User: A methionine on one of the target's helices lies amid a cluster of the binder's greasy side chains. The target is a DUF6950 domain-containing protein from Rhodobacterales, and the binder is a 65-residue minibinder.

Target sequence: MVSLRAFTARTALEPFAFGRSDCALWCADAVQACVGFDPAADFRGTYSDWQGCRALVMRAGGLLNLIAPRMIDPRLRPLGRDGVAVLRAEARTLCGVILDGDALVKTDTGLRRIEAPQIVAGWSW

Starting binder: QLTFAEEDQFFANFRKEAKKMEKQMKGHSKAEQEKAFLQLMEQRLEQLKQQAGMTDEEFDDYFPF

The two are predicted to dock like this:
């Protein structure tokens, strides 16, 4: 299994693409690489644009309701210093990788760092 | 600006409305159902944008996936 820091370093410059590598799927990729299961298995590749992404989130009833029911694995632990999270920043709900308490969020213009974000739900391993 | 609670309530309200539309559209093709869902979604998101006082740019940034 890969460390989360190594994962973020290896994937930092991968292109953003809805349905392949976006805010939620980059976090799912981290879980797959570091833990060994894909929490996005049933929705990965089911959308390819912003409208499709919004539809997925709207059908689920929000990003938290999309992600949290899929974060079920006996290897997961409560969020410590490093992990993945659904978080709030600047009045937005986002998925991010947590390293040393700060978030890295995959955006269409690259990774954005958010210091000490408000955690809505988080997981470590 | 929306709090997490306001956002959550918006999604809950939308899900109720979408479920009602799904019932009304039993017997319609999957393509017709998808089109109706996306139209409803875009209408409710436009309403949210207007109620929140967001520009198009601010609202497009609101779901940064």
């Amino acid at each position: 299994m890969v460390s989360l820091r190594a994962f973020t370093a290896r994937t930092a410059l991968e292109p953003f693409a809805f349905g392949r590598s976006d805010c939620a799927l980059w976090c799912a990729d981290a879980v797959q690489a570091c833990v060994g299961f894909d929490p996005a298995a049933d929705f990965r590749g089911t959308y390819s644009d912003w409208q499709g992404c919004r539809a997925l989130v709207m059908r689920a009833g929000g990003l938290l309701n999309l992600i949290a029911p899929r974060m079920i694995d006996p290897r997961l632990r409560p969020l410590g210093r490093d992990g993945v999270a659904v978080l709030r920043a600047e009045a937005r709900t986002l998925c991010g990788v947590i390293l040393d308490g700060d978030a890295l969020v995959k955006t269409d213009t690259g990774l954005r760092r958010i210091e000490a974000p408000q955690i809505v739900a988080g997981w470590s391993w | 600006q929306l709090t997490f609670a306001e956002e959550d309530q918006f999604f809950a309200n939308f899900r109720k409305e979408a479920k009602k539309m799904e019932k009304q559209m039993k017997g319609h093709s999957k393509a017709e159902q998808e089109k109706a869902f996306l139209q409803l979604m875009e209408q409710r998101l436009e309403q949210l944008k207007q109620q929140a006082g967001m520009t198009d740019e601010e609202f497009d940034d609101y779901f940064p996936f």

How does the binder sit?

Model: Every structure and binding change here is computed, not measured. The binder's first two helices meet around that methionine, the target's Met58. The start of helix 1 reaches the target's strands near Arg88, while helix 3 and the tail lie by its Trp50 and Arg92.

User: The first candidate carries F11H and R15K. Binder Phe11 touches the target's Val57, Met58, Gly61 and Gly62, and Arg15 hydrogen-bonds to its Ala60 backbone. Do the swaps help, hurt or come out neutral?

Model: Neutral, in the prediction, so neither is kept. His11 retains the glycine contacts and Lys15 only grazes the target, which suggests some tolerance here.

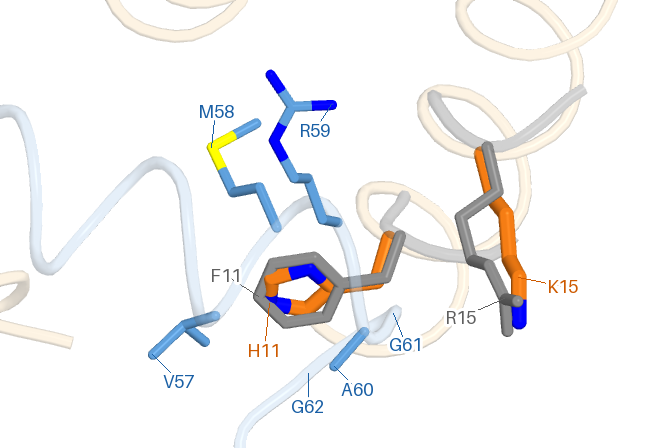
F11H and R15K beside target Val57 through Gly62, with old side chains gray, new ones orange and target residues blue. Throughout, dashed lines are the polar contacts of just the one model drawn; the text counts only contacts that most of the models share.

User: Leu38 rests against the target's Gln51. True or false: L38K would outperform the starting design.

Model: False, it is predicted to underperform. Lys38 finds no lasting contact, and a positive charge may be unwelcome on this arginine-rich face.

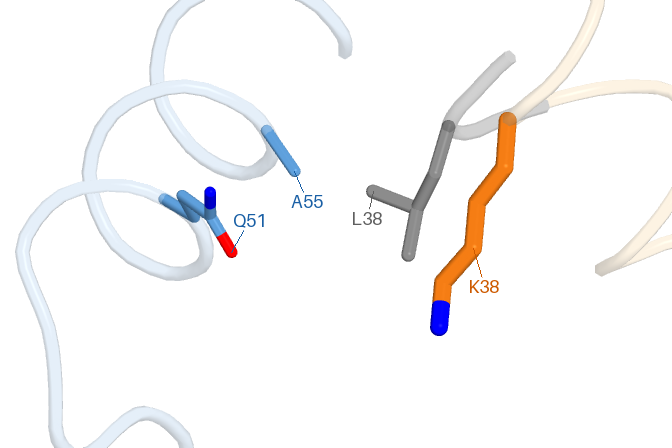
L38K near target Gln51 and Ala55.

User: Phe4 touches the target's Leu64, Arg88 and Val120, Glu7 bonds to its Arg88 and Thr93, and Phe63 meets its Trp50 and Arg54. Do F4N, E7S and F63V weaken or strengthen the grip?

Model: They greatly weaken the predicted grip, leaving no reliable placement. Two rings and a salt bridge go together, so no single swap can be blamed.

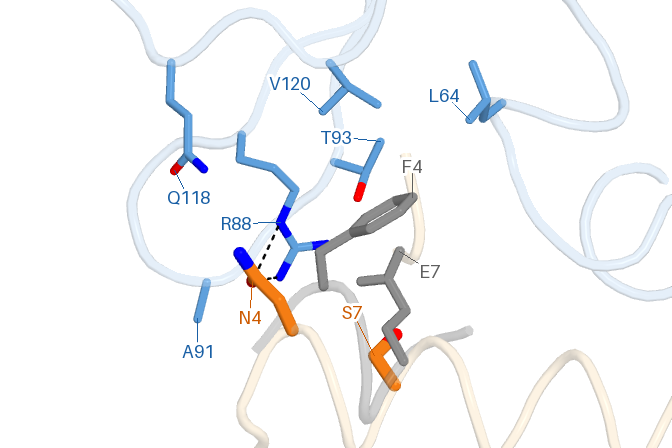
F4N and E7S near target Leu64, Arg88, Thr93 and Val120.

User: Rate F4Y with F11H, replacing the rings by the target's Arg88 and Gly61 respectively.

Model: The pair helps predicted binding and gives the best design so far. Tyr4 packs against the target's Arg88, Ala91 and Arg92 and hydrogen-bonds to its Ala89 and Ala91 backbone. His11 covers Met58 and both glycines, and binder Asp8 takes over the Arg88 salt bridge. The hydroxyl may anchor helix 1, though neither swap is tested alone.

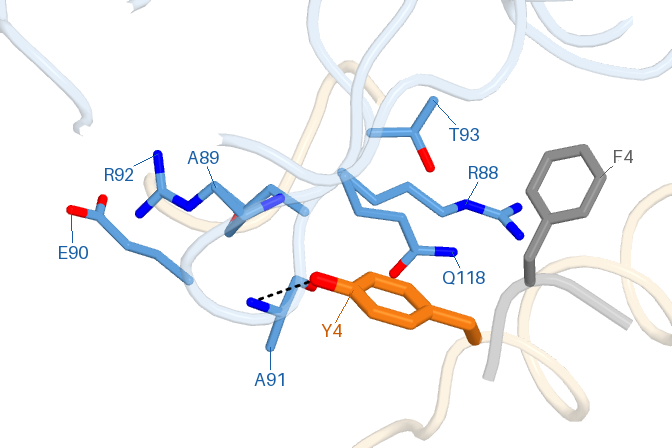
F4Y beside target Arg88, Ala89, Ala91 and Arg92.

User: Phe10 touches the target's Met58, Phe37 its Ala55 and Arg59, and Phe65 now just brushes its Val57. True or false: adding F10Y, F37L and F65T improves binding.

Model: False, predicted binding is far poorer, with no dependable pose. The swaps may jointly erode the greasy contact surface.

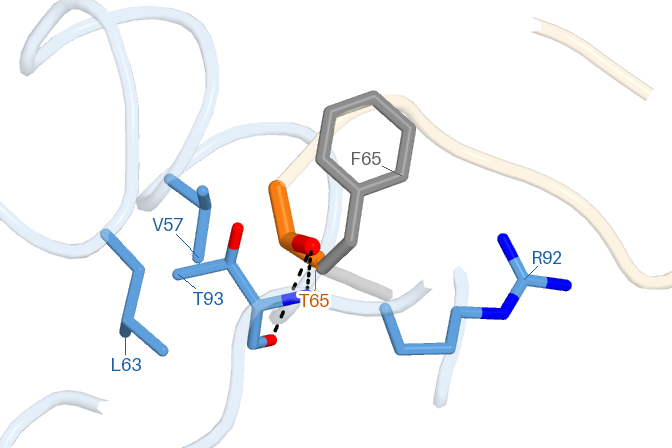
F65T near target Val57, Leu63, Arg92 and Thr93.

User: Arg15 now skims the target's Ala60, Gly61 and Asn65, and Asp60 leans on its Trp50. What do R15K and D60N do to the grip?

Model: The modelled grip is essentially unchanged, and neither is kept. Lys15 bonds to the target's Ala60 backbone, but Asn60 hardly reaches Trp50 or Arg54, so gain and loss may cancel.

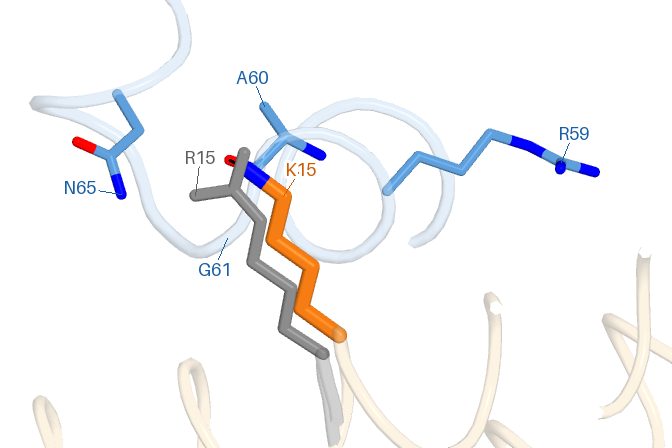
R15K beside target Arg59, Ala60, Gly61 and Asn65.

User: Tyr4 holds the target's Ala89 and Ala91 backbone, Leu45 touches its Met58, and Tyr62 its Ala91. How do Y4K, L45Y and Y62R rate?

Model: They hurt badly in the prediction, and no convincing complex forms. New positive charges near the target's arginines could contribute, as could crowding at binder position 45.

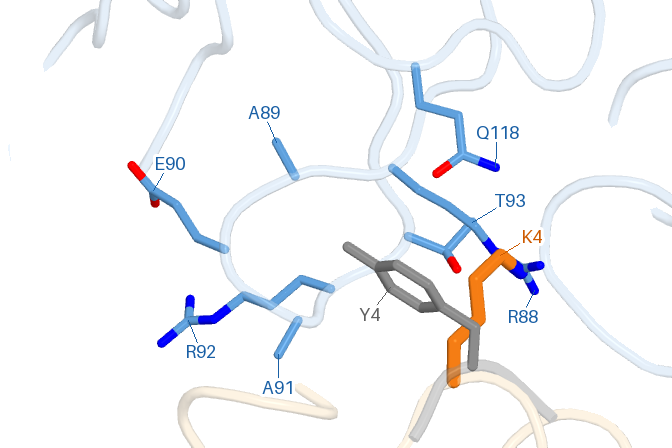
Y4K, laid onto the earlier design's pose, near target Arg88, Ala89, Ala91 and Arg92.

User: Phe37 lies across the target's Ala55 and Arg59. True or false: F37Y would beat the best design so far.

Model: False, it is expected to fall far short. Tyr37 keeps Arg59 but loses Ala55. The added hydroxyl probably fits poorly in this close, nonpolar contact.

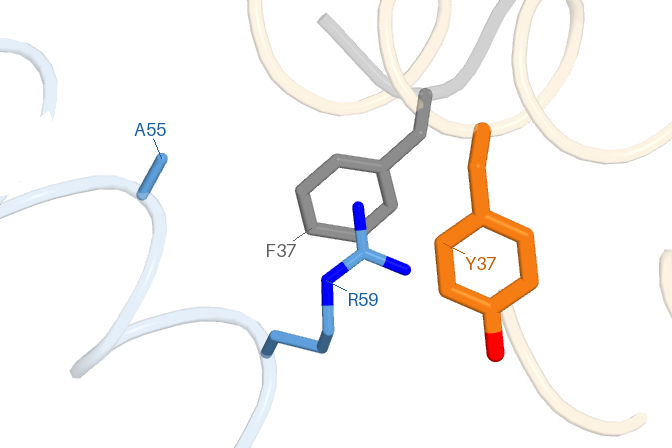
F37Y beside target Ala55 and Arg59.

User: Asp61 bonds through the backbone to the target's Arg92, and Tyr62 touches its Ala91. Do D61E and Y62H loosen or tighten the hold?

Model: Neither, by prediction, so both are dropped. His62 adds a hydrogen bond to the Ala91 backbone while Glu61 nearly lets go of Arg92, perhaps an even trade.

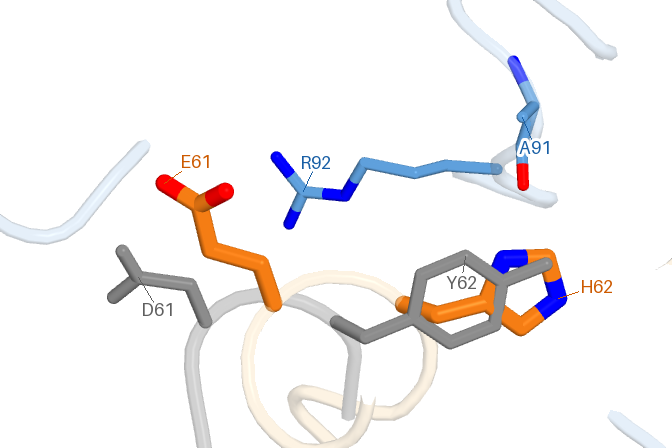
Y62H and D61E beside target Ala91 and Arg92.

User: Rate L45Y alone, replacing the leucine against the target's Met58.

Model: It hurts predicted binding severely. Tyr45 touches the target's Arg54 as well as Met58, but binder His11 loses Met58 and Phe63 loses Trp50. The bulky ring may disturb the surrounding fit.

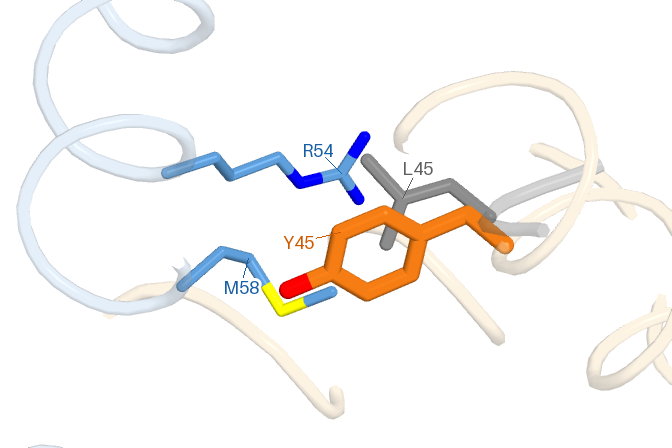
L45Y beside target Arg54 and Met58.

User: Phe14 touches the target's Met58, Glu42 hydrogen-bonds to its Gln51, and Phe65 grazes its Val57. True or false: F14Y, E42V and F65N would come out ahead.

Model: False, they are predicted to fall far behind, without a trustworthy pose. Making two greasy positions more polar is a possible cause, but a hydrogen-bonding side chain goes too.

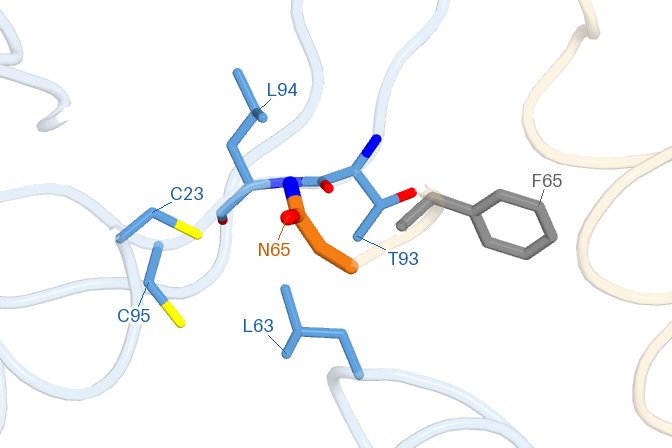
F65N, laid onto the earlier design's pose, near target Cys23, Leu63 and Thr93.

User: Phe14 meets the target's Met58, Phe37 its Ala55 and Arg59, and Asp61 its Arg92. Is the grip weaker or stronger with F14W, F37Q and D61S?

Model: Much weaker, as modelled, and the placement is uncertain. A larger ring and a polar amide could both disrupt packing around Met58, though their effects can't be separated.

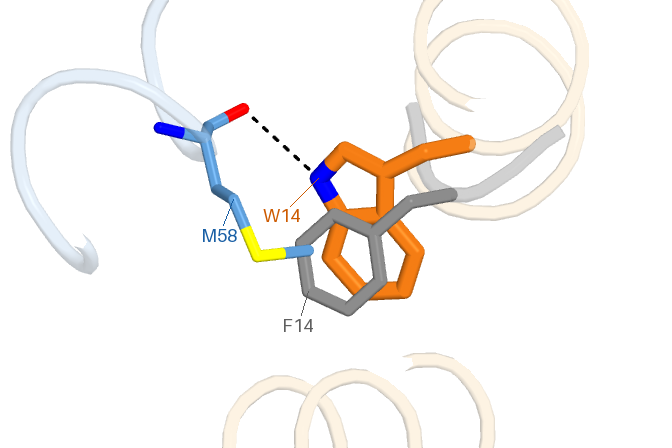
F14W beside target Met58.

User: Arg15 skims the target's Ala60, Asp60 touches its Trp50, and Tyr62 its Ala91. Rate R15K, D60N and Y62Q.

Model: They help in the prediction, and this becomes the best design so far. Lys15 and Gln62 bond to the target's Ala60 and Ala91 backbone respectively, and Asn60 to its Arg54. The binder's tail gains backbone bonds to Trp50 and Arg54. R15K with D60N was neutral, so Y62Q makes the difference in this setting. His62 also bonded to Ala91 without a net gain, so the settled tail may matter more than that bond.

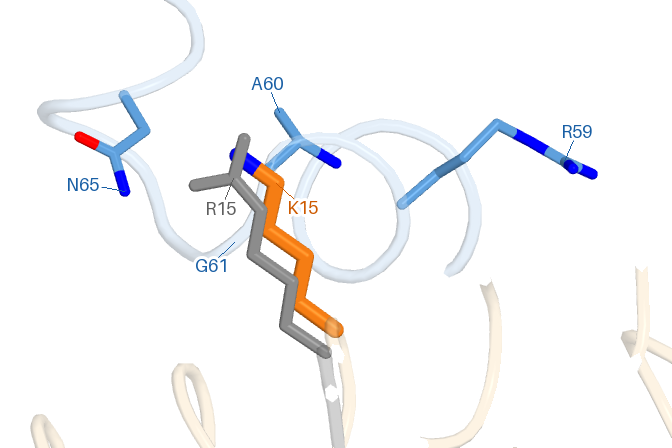
R15K near target Arg59, Ala60, Gly61 and Asn65.

User: Glu7 hydrogen-bonds to the target's Thr93, and Glu42 to its Gln51. True or false: E7P with E42W would do better.

Model: False, the pair is predicted to do far worse, with no credible docking. Proline may distort helix 1, and both swaps remove negative charge facing an arginine-rich target.

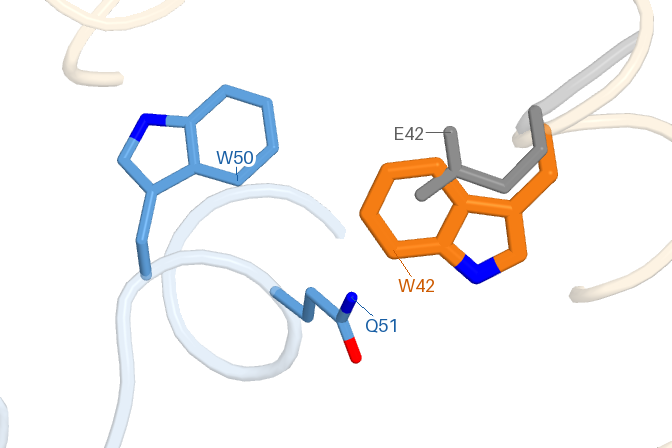
E42W near target Trp50 and Gln51.

User: Asn13 makes no lasting contact with the target. Does N13Q weaken or strengthen the grip?

Model: Neither, the computed grip is about the same, and Asn13 stays. Gln13 also sits away from the target.

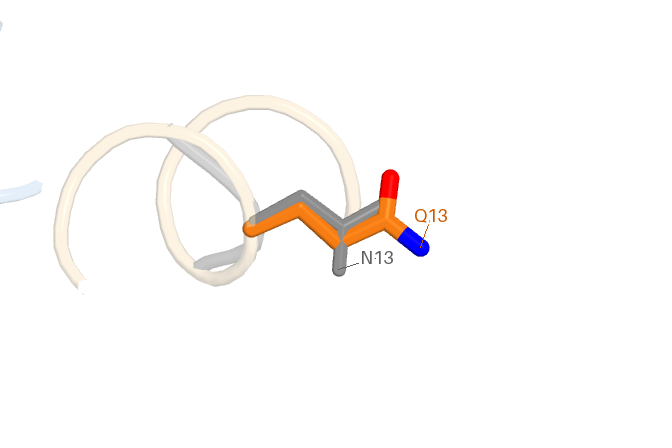
N13Q, with no target residue close enough to be drawn.

User: Rate F14L, replacing a ring against the target's Met58.

Model: It helps predicted binding and joins the best design so far. Leu14 still touches Met58, binder Phe37 and Phe63 now reach it too, and His11 bonds to the target's Gly62 backbone. Contacts with Gln51 and Thr93 fade. The smaller, still greasy side chain probably lets its neighbors close in.

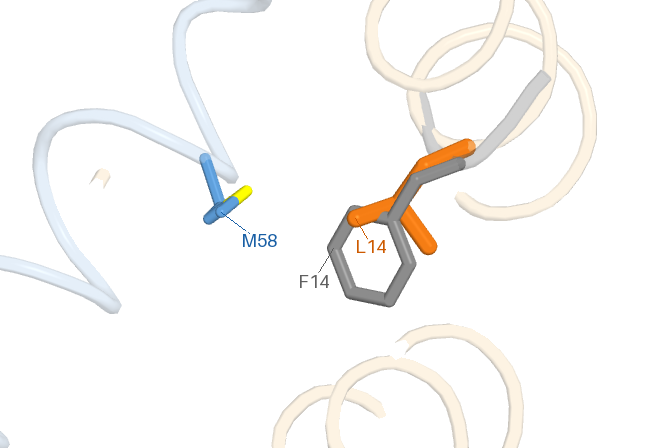
F14L beside target Met58.

User: Tyr4 bonds to the target's Ala89 and Ala91, His11 to its Gly62, and Asn13 touches none of it. True or false: Y4F, H11F and N13Q would improve on that design.

Model: False, predicted binding drops sharply and the pose becomes unreliable. N13Q alone was neutral, which points to the phenylalanines, since neither ring can make those backbone hydrogen bonds.

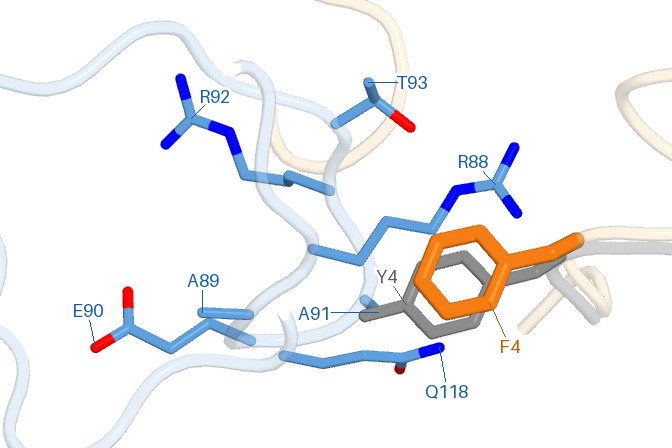
Y4F near target Arg88, Ala89, Ala91 and Arg92.

User: Leu45 now touches the target's Arg54 and Met58. Which way does L45V move the grip?

Model: It weakens the predicted grip. Val45 keeps Met58 but loses Arg54, and binder His11 and Lys15 lose their bonds to the target's backbone. With tyrosine also unfavorable, this spot seems to suit leucine's size and shape.

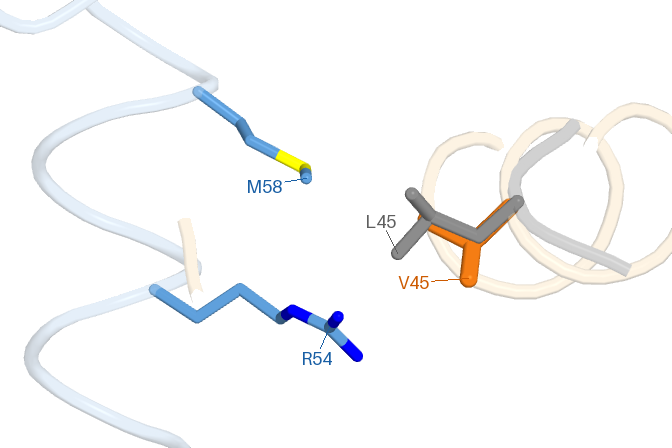
L45V beside target Arg54 and Met58.

User: Glu34 grazes the target's Arg59, Leu38 grazes its Ala55, and Leu45 meets its Arg54 and Met58. Rate E34D, L38S and L45F.

Model: They hurt heavily in the prediction. Asp34 forms a salt bridge with Arg59 and Phe45 keeps leucine's partners, but Ser38 loses touch and binder Phe10 leaves Met58. A ring at position 45 may again crowd the site, though it isn't isolated here.

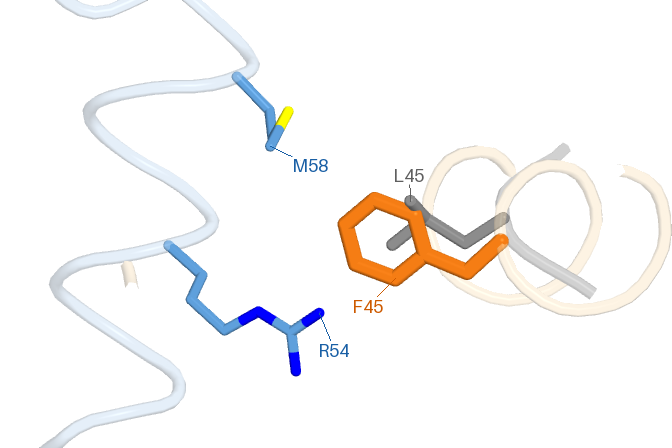
L45F beside target Arg54 and Met58.

User: Which design is best overall, and what does this target want?

Model: The best carries F4Y, F11H, F14L, R15K, D60N and Y62Q. It is predicted to bind far better than the start, with a confidently modelled interface.

Final binder: QLTYAEEDQFHANLKKEAKKMEKQMKGHSKAEQEKAFLQLMEQRLEQLKQQAGMTDEEFNDQFPF

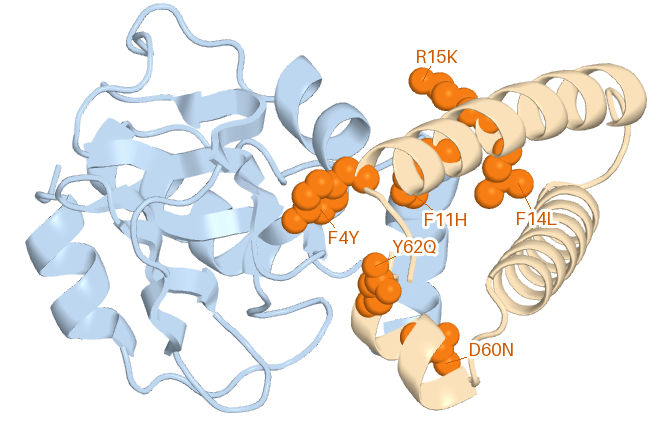
The final complex, with the target pale blue, the binder pale orange and side chains that differ from the start as orange spheres.

The predictions favor a snug, greasy collar around the target's Met58, built from binder Phe10, Leu14, Phe37, Met41, Leu45 and Phe63. Fit appears to count more than bulk: leucine beats phenylalanine at 14, and both valine and tyrosine at 45.

Around that collar, they favor side chains that hydrogen-bond to the target's backbone, with Tyr4 at Ala89 and Ala91, His11 at Gly62 and Lys15 at Ala60. Binder Asp8 and Asp61 pair with the target's Arg88 and Arg92, while Gln62 and Asn60 accompany a tail held against its Trp50 and Arg54.

They disfavor tyrosine at binder positions 37 and 45, lysine at 38, and a joint return to phenylalanine at 4 and 11. Polar replacements for Phe65 and proline in helix 1 also look risky, though they appear only alongside other swaps.